# Side-chain replacements in a minibinder against a bacterial DapH/DapD/GlmU-related protein

The binder covered a surface of strands and loops on a bacterial DapH/DapD/GlmU-related protein, where hydrophobic side chains and exposed backbone lay among a few charged groups. The starting design, a 90-residue minibinder, met this surface with three helices and the loop after the first of them.

Target sequence: LQASPVIIEDGCFRGSRSIVVEGVIVEKEAVLGANVVLTQSTKIIDVSGDTPVEMKGRVPARSVVIPGSYTKKFNAGEYQVSCALII

Starting binder: MEELEKKLKEEKEEFKKAAEEMEKLLKSNNGSNTYQTSGGREFAAEFISDFDSAVAAAVQSGQSPEEILKTGKDMAEIIREAVERRRARS

Modelled complex:
């Protein structure tokens, strides 16, 4: 068995309809906004600074997370793909 | 106990101020074409609604008023810190 636990540490807020899947760690006092979906593969982009920093699988302590999207090219065109943003 | 409800209302107002300020900052200067915030103009409204829903759910589940107040206070503080961090970069 290789399933990773879901870890949501103390003091976290989870907005309506937010989802945290196995293997994701949400560190102390993070704030997840409504409709945030976190899987081990969900791109999490920290945009609180001057340069975006991408990560997966872990929400740092006291981060404020909202749903977002980014543009991705497919053979059929450019489309918005959902992600999580740390603001 | 009515004292606790008053304190919770005060914390909600601080939370609301922080959320509205963050929304303004995200709209005015977050112009990267790499990503988009979902529901831009409604960021603050969604957080405020979730604050109310979280309080209602906690009361319904039997959590103590003290636990609810602490959560609201911590949420307001966390959002305010994010606002201050973003402002320091302007």
């Amino acid at each position: 068995l290789q399933a990773s636990p879901v870890i949501i540490e103390d003091g976290c807020f989870r907005g309506s309809r937010s989802i945290v899947v196995e293997g994701v760690i949400v560190e102390k006092e993070a704030v997840l906004g409504a409709n945030v979906v976190l899987t081990q593969s969900t791109k999490i982009i920290d945009v609180s600074g001057d340069t975006p920093v991408e990560m997966k699988g872990r929400v740092p302590a006291r981060s404020v997370v909202i749903p977002g999207s980014y543009t991705k090219k497919f053979n059929a065109g450019e489309y918005q793909v959902s992600c999580a943003l740390i603001i | 106990m009515e004292e606790l409800e008053k304190k919770l209302k005060e914390e909600k107002e601080e939370f609301k101020k922080a959320a509205e300020e963050m929304e303004k900052l995200l709209k005015s200067n977050n112009g990267s074409n790499t990503y988009q915030t979902s529901g831009g103009r409604e960021f603050a409204a969604e957080f405020i609604s979730d604050f109310d829903s979280a309080v209602a759910a906690a009361v319904q589940s039997g959590q103590s008023p003290e636990e609810i107040l602490k959560t609201g206070k911590d949420m307001a503080e966390i959002i305010r810190e994010a606002v201050e961090r973003r402002r320091a970069r302007s």

All structures and outcomes were computed, with a model's score for the interface deciding each comparison in place of an experiment. Each round applied one or more replacements to the best design so far, called the reference.

## 1. p.Thr37Val

Predicted affinity increased with p.Thr37Val, which entered the reference. Both side chains packed from the binder's loop against target Ile66. Exchanging a hydroxyl for a methyl group probably suited this hydrophobic neighbor, although binder Asp50 lost a hydrogen bond to the backbone of target Ala34.

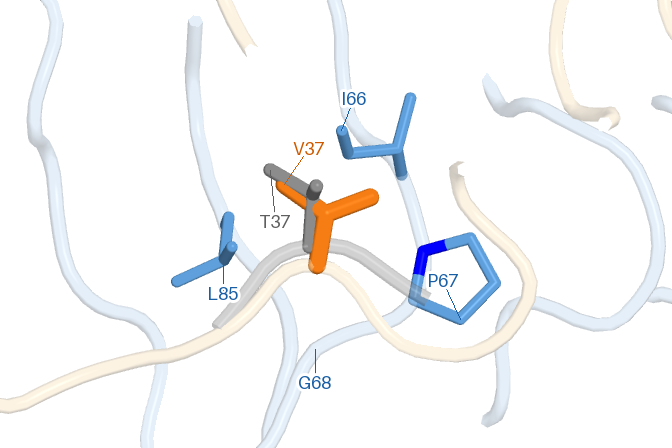
The p.Thr37Val site beside target Ile66, Pro67, Gly68 and Leu85, with the old side chain in gray, the new one in orange and target residues in blue. Only one of the repeated predictions is pictured each time, with dashes for its possible hydrogen bonds; a bond that most other predictions lack is treated as absent in the text.

## 2. p.Glu46Asn

With p.Glu46Asn, computed binding was essentially unchanged, and the reference stood. This helix 2 position lost its salt bridge with target Arg17 but still touched target Ala34, suggesting that the charge pair had contributed little.

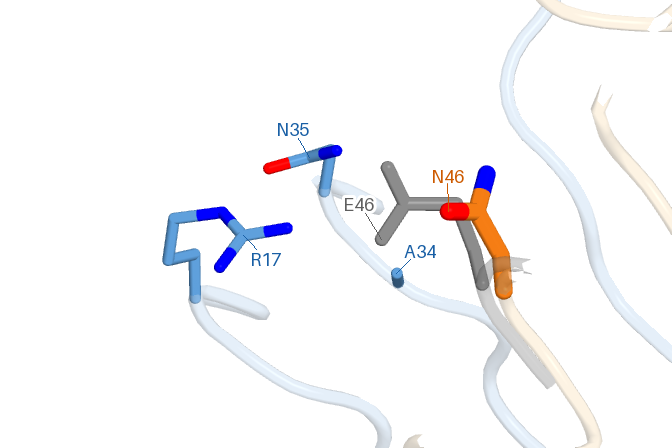
The p.Glu46Asn site with target Arg17, Ala34 and Asn35.

## 3. p.Thr34Ile, p.Gln36Leu and p.Asp50Ala

The combination of p.Thr34Ile, p.Gln36Leu and p.Asp50Ala was inferior by the score and was discarded. In the binder's loop, Thr34 had grazed target Tyr70 and Thr71, and Gln36 had paired backbones with target Ser69. Binder Asp50, in helix 2, had hydrogen-bonded to target Ser16. The variant could not be placed reliably on the target, so the cause remained unresolved.

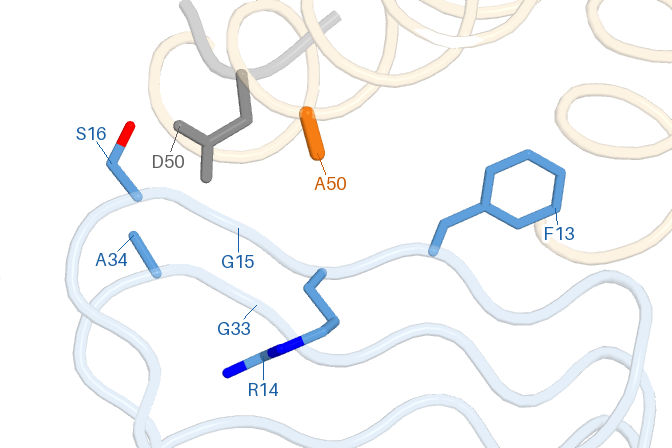
The p.Asp50Ala site near target Phe13, Arg14, Gly15 and Ser16.

## 4. p.Ala82Lys

Computed binding went down after p.Ala82Lys, and alanine was retained. From helix 3, alanine had only brushed target Val64 and Ile87, whereas lysine packed against both and hydrogen-bonded to the Ile87 backbone. Binder Arg89 lost its hydrogen bond to target Gly49. Despite its added contacts, a long, charged side chain may have fitted this hydrophobic spot poorly.

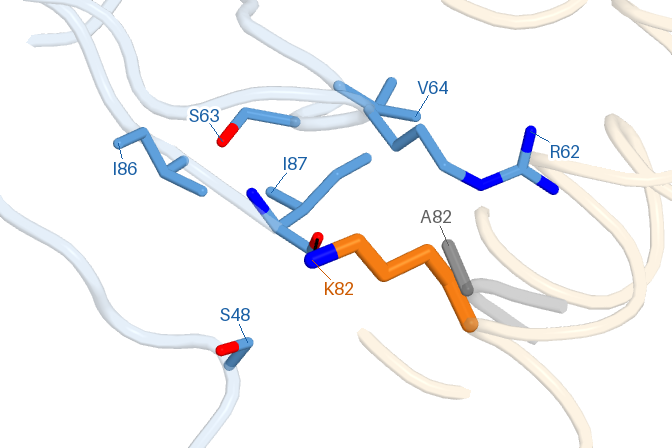
The p.Ala82Lys site with target Arg62, Val64 and Ile87.

## 5. p.Asp50Ile

The p.Asp50Ile design was superior by the score and became the reference. Isoleucine gave up the hydrogen bonds to target Ser16 and lay against target Arg14 and Gly15. Elsewhere, binder Val37 reached target Leu85, while binder Ser38 loosened from target Pro67 and binder Arg89 lost its salt bridge with the target's own Asp50. Nonpolar bulk plausibly covered this loop at less cost than a carboxylate, which must shed water to bind.

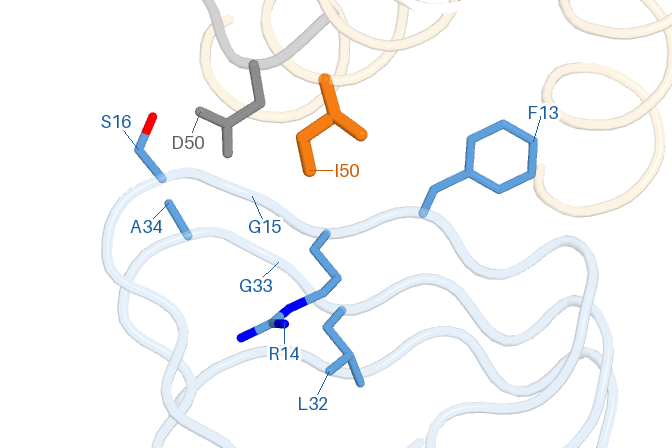
The p.Asp50Ile site facing target Phe13, Arg14, Gly15 and Ser16.

## 6. p.Glu46Tyr, p.Phe47Met and p.Ser90Asp

Together, p.Glu46Tyr, p.Phe47Met and p.Ser90Asp lowered predicted affinity, and the set was dropped. Tyrosine kept the contact with target Ala34. In helix 2, Phe47 had spanned target Val31, Gly33, Val64 and Ile66, but methionine reached only Val31. The binder's C-terminal residue lost a hydrogen bond to target Asp50, whose charge the new aspartate might have repelled. These effects could not be separated.

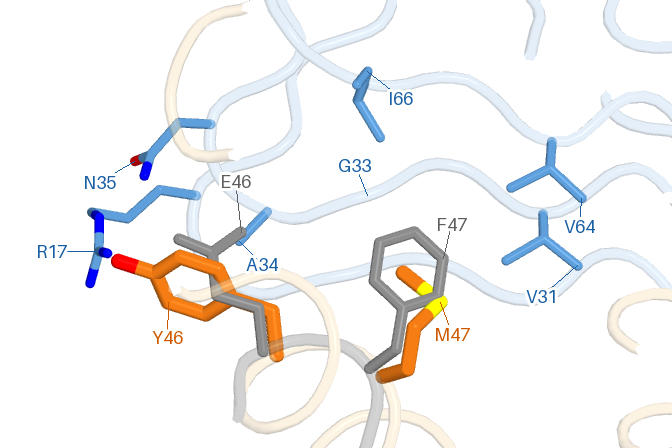
The p.Phe47Met and p.Glu46Tyr sites with target Val31, Gly33, Ala34, Val64 and Ile66.

## 7. p.Ser38Met, p.Met75Leu and p.Ala82Phe

A variant carrying p.Ser38Met, p.Met75Leu and p.Ala82Phe had lower predicted affinity and was set aside. Each new residue made added contact with the target: Met38 along Pro67 to Ser69, Leu75 with Val31, and Phe82 with Ile87. However, binder Glu77 and Ile78 disengaged from target Arg62, and binder Arg86 from target Val47. Bulk at position 82 may have displaced helix 3, though it was not tested alone here.

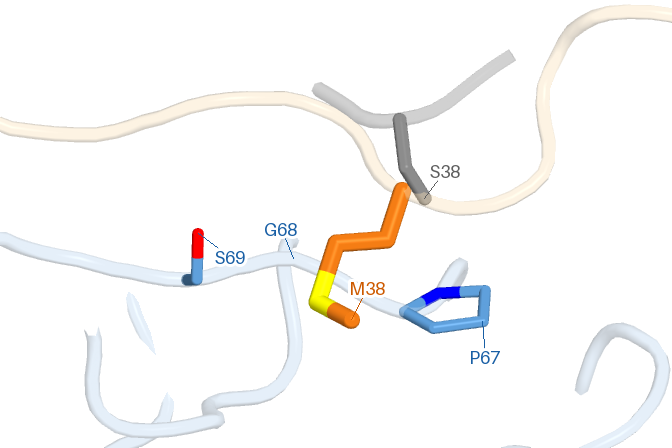
The p.Ser38Met site along target Pro67, Gly68 and Ser69.

## 8. p.Glu46Lys and p.Ile78Phe

Predicted affinity decreased sharply with p.Glu46Lys and p.Ile78Phe, so neither was kept. No dependable binding pose emerged. Ile78, in helix 3, had rested against target Glu29, Val31 and Arg62, where a rigid ring might not have fitted. Lysine could also have brought an unfavorable positive charge near target Arg17.

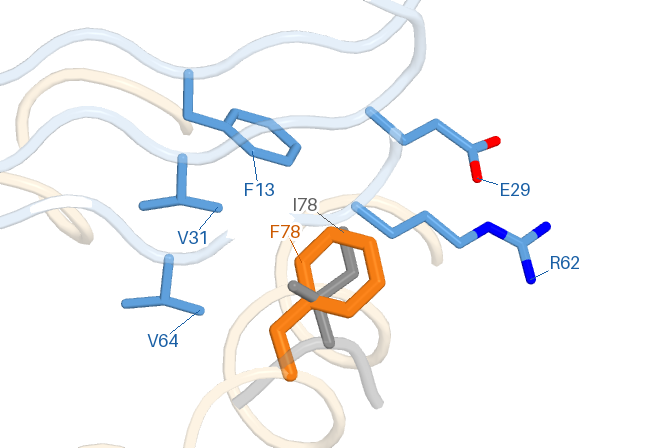
The p.Ile78Phe site among target Phe13, Glu29, Val31, Arg62 and Val64.

## 9. p.Glu5Leu, p.Asp74Thr and p.Arg89Ala

Computed binding went up with p.Glu5Leu, p.Asp74Thr and p.Arg89Ala, and all three were carried forward. Position 5, in helix 1, had no stable target contact in either form. In helix 3, Asp74 had sat near the like-charged target Glu29, whereas threonine packed against Glu29 and Phe13. Ala89 still touched target Gly49 but lacked arginine's hydrogen bonds to the target backbone. Relief of repulsion was a plausible explanation, although no variant isolated it.

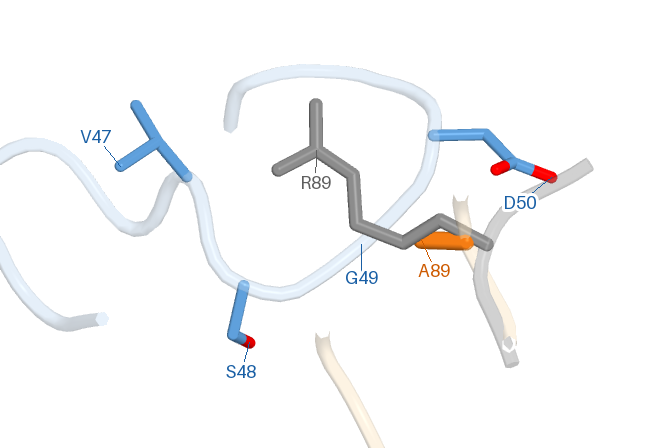
The p.Arg89Ala site beside target Val47, Ser48, Gly49 and Asp50.

## 10. p.Phe43Tyr

The p.Phe43Tyr design was inferior by the score, and phenylalanine stayed. Its ring had packed from helix 2 against target Val64, Ile66 and Ile87, while tyrosine held no lasting contact. Binder Val37 and Phe47 also lost packing. This hydrophobic patch apparently offered neither room nor a partner for the added hydroxyl.

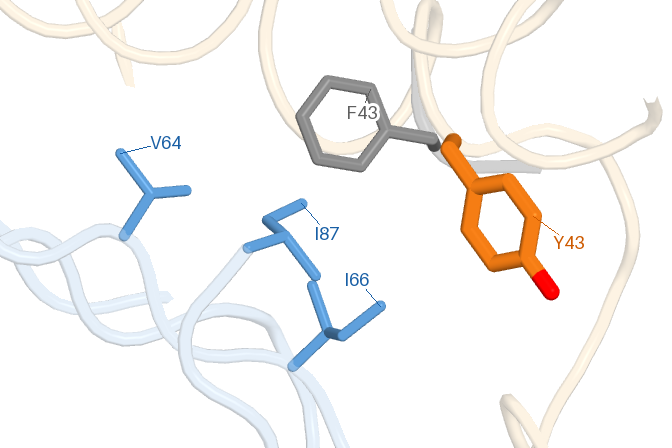
The p.Phe43Tyr site with target Val64, Ile66 and Ile87.

## 11. p.Ala54Trp

Introducing p.Ala54Trp decreased predicted affinity and left the reference as it was. Both residues touched target Phe13 from helix 2, so the contacts offered no explanation. The indole may simply have been too large.

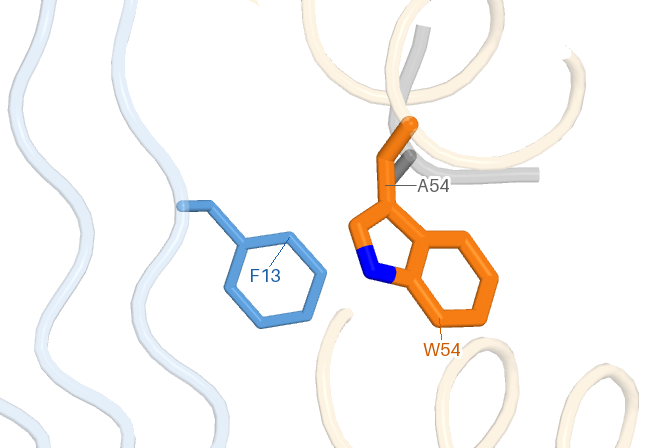
The p.Ala54Trp site next to target Phe13.

## 12. p.Phe15Leu and p.Ser38Lys

Predicted affinity was higher with p.Phe15Leu and p.Ser38Lys, which formed the new reference. Neither residue at position 15, in helix 1, engaged the target steadily. Lys38 preserved the backbone pairing with target Pro67, laid its long side chain against Pro67 and Gly68, and hydrogen-bonded to target Ser82. Binder Val37, Phe43 and Phe47 lost some packing. The lysine may have compensated, but an indirect effect of Leu15 could not be excluded.

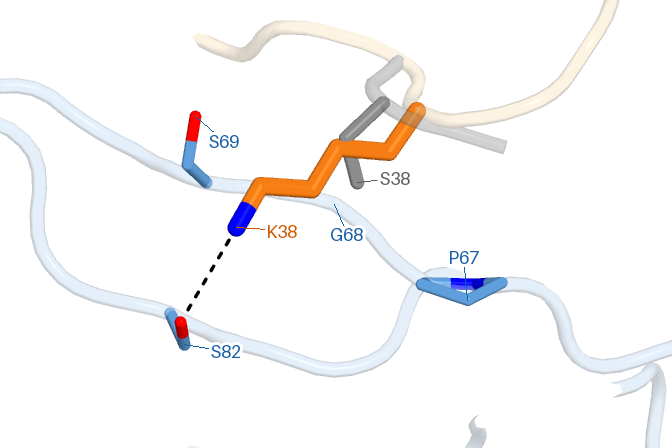
The p.Ser38Lys site with target Pro67, Gly68, Ser69 and Ser82.

## 13. p.Lys38Gln and p.Phe47Tyr

When p.Lys38Gln was combined with p.Phe47Tyr, computed binding went down, and both were rejected. Glutamine retained the contacts with target Pro67 and Gly68 but not the bond to Ser82. Tyrosine still packed on target Val31 and Val64, adding contact with Gly33 and a hydrogen bond to the Val65 backbone. Either the missing bond or the cost of burying a hydroxyl could have been responsible.

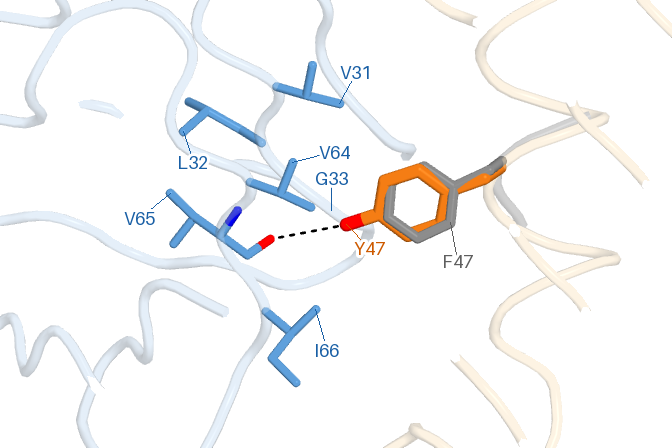
The p.Phe47Tyr site with target Val31, Gly33, Val64 and Val65.

## 14. p.Phe47Met and p.Gln60Ser

The pair p.Phe47Met and p.Gln60Ser increased predicted affinity and was adopted. Position 60, in helix 2, had no persistent target contact before or after. Methionine kept target Val31 and released Val64. Meanwhile, binder Leu26 reached target Ile66, binder Val37 shifted from Ile66 to Leu85, and binder Lys38 met target Ser69. A flexible side chain may have let these neighbors settle. Because Met47 had also appeared in the inferior variant of round 6, any benefit either depended on context or had been masked there.

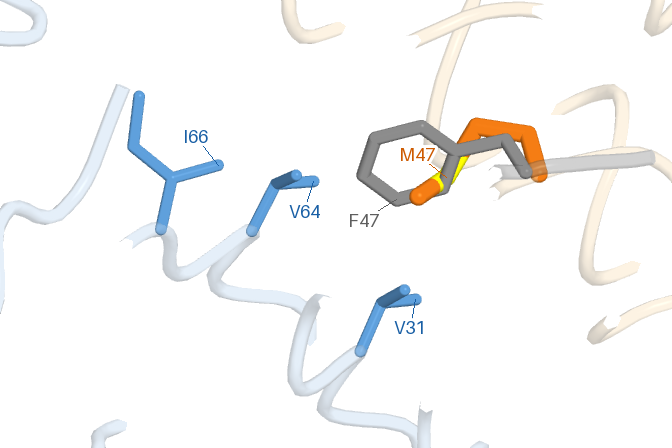
The p.Phe47Met site with target Val31, Val64 and Ile66.

## 15. p.Ala54Ser

Predicted affinity held about level after p.Ala54Ser, and the reference kept alanine. Serine touched target Phe13 just as alanine had. Taken with the tryptophan result, this suggested that small size mattered more here than polarity.

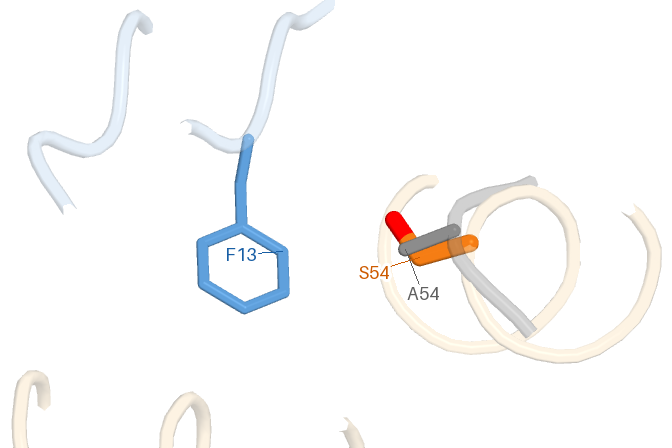
The p.Ala54Ser site next to target Phe13.

## 16. p.Leu26Val, p.Lys38Leu and p.Thr74Tyr

Computed binding went down steeply with p.Leu26Val, p.Lys38Leu and p.Thr74Tyr, and none was retained. The shorter Val26, in helix 1, lost target Ile66 and Ile87. Leu38 left target Pro67 to Ser69 and merely skimmed Ile87, while Tyr74 hydrogen-bonded to target Glu29 but no longer touched Phe13. Binder Met22, Val37 and Gly39 also lost contacts. Helix 1 and the loop appeared to have shifted, though no single replacement could be blamed.

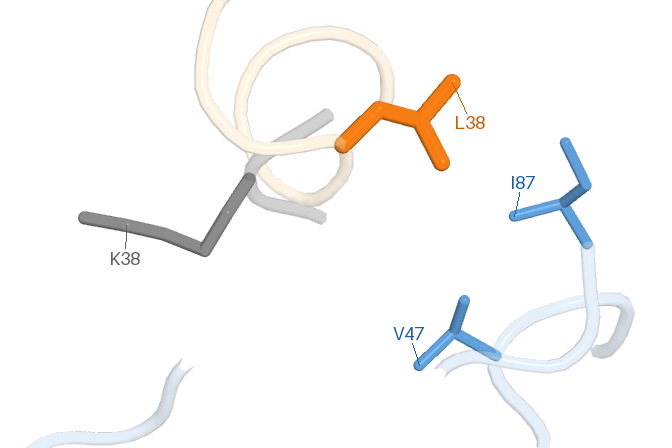
The p.Lys38Leu site with target Val47 and Ile87, showing the old binder superimposed on the new pose.

## 17. p.Glu81Asp

The p.Glu81Asp variant was comparable to the reference by the score and was not adopted. Glutamate had formed a salt bridge from helix 3 to target Arg62, which the shorter aspartate scarcely reached. That bridge seemed dispensable, perhaps because binder Glu77 also paired with the arginine.

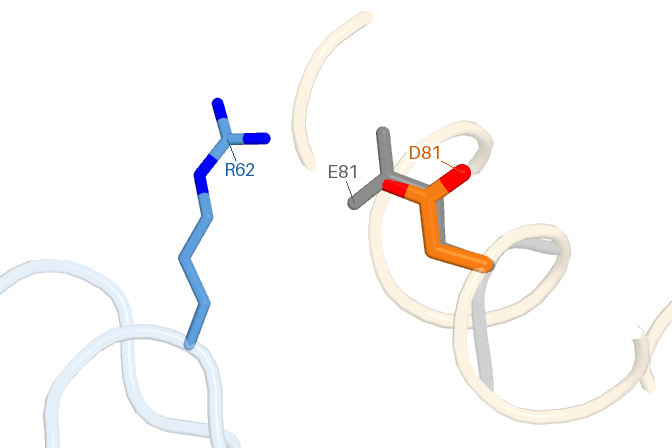
The p.Glu81Asp site beside target Arg62.

## 18. p.Phe43Ile and p.Glu77Lys

With p.Phe43Ile and p.Glu77Lys, predicted affinity was far lower, and the reference stood. Isoleucine kept target Ile66 but lost Val64 and Ile87, while lysine replaced the salt bridge to target Arg62 with a like-charge encounter. Binder Tyr35 gained packing, but binder Leu26 detached and Lys38 lost its backbone pairing with target Pro67. Both poorer hydrophobic filling and repulsion could have contributed.

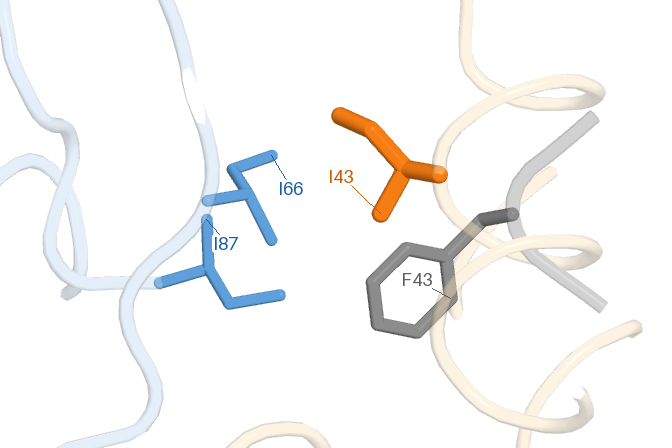
The p.Phe43Ile site with target Ile66 and Ile87, showing the old binder superimposed on the new pose.

## The resulting design and what the target favored

The best design was that of round 14. It was far superior to the start by the score and had a confidently predicted interface. It carried p.Glu5Leu, p.Phe15Leu, p.Thr37Val, p.Ser38Lys, p.Phe47Met, p.Asp50Ile, p.Gln60Ser, p.Asp74Thr and p.Arg89Ala.

Final binder: MEELLKKLKEEKEELKKAAEEMEKLLKSNNGSNTYQVKGGREFAAEMISIFDSAVAAAVSSGQSPEEILKTGKTMAEIIREAVERRRAAS

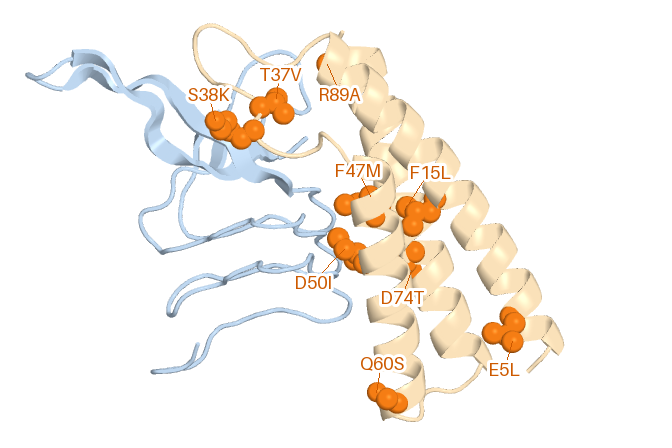
The whole final complex, with the target in pale blue, the binder in pale orange and side chains that differ from the start as orange spheres.

The predictions favored nonpolar cover over two regions of the target. The patch of Val64, Ile66, Leu85 and Ile87 was met by binder Met22, Leu26, Tyr35, Val37, Phe43 and Ile79. The area around target Phe13, Gly15 and Val31 was met by binder Met47, Ile50, Ala54, Met75 and Ile78. Single replacements supported valine at binder position 37, phenylalanine at 43, isoleucine at 50 and small residues at 54 and 82.

Around these regions, the favored designs paired the backbone of binder residues 36, 38 and 39 with the target's Pro67 to Ser69 strand. They also had lysine at 38, a neutral threonine at 74 near target Glu29, and Glu77 facing target Arg62, although these side chains were only varied in combinations. The salt bridges from binder positions 46 and 81 mattered little.

The predictions argued against a hydroxyl on the ring at binder position 43, bulk at 54 or 82, and aspartate at 50. Less certainly, they disfavored a ring at 78, a shorter residue at 26, and like charges opposite target Glu29 or Arg62.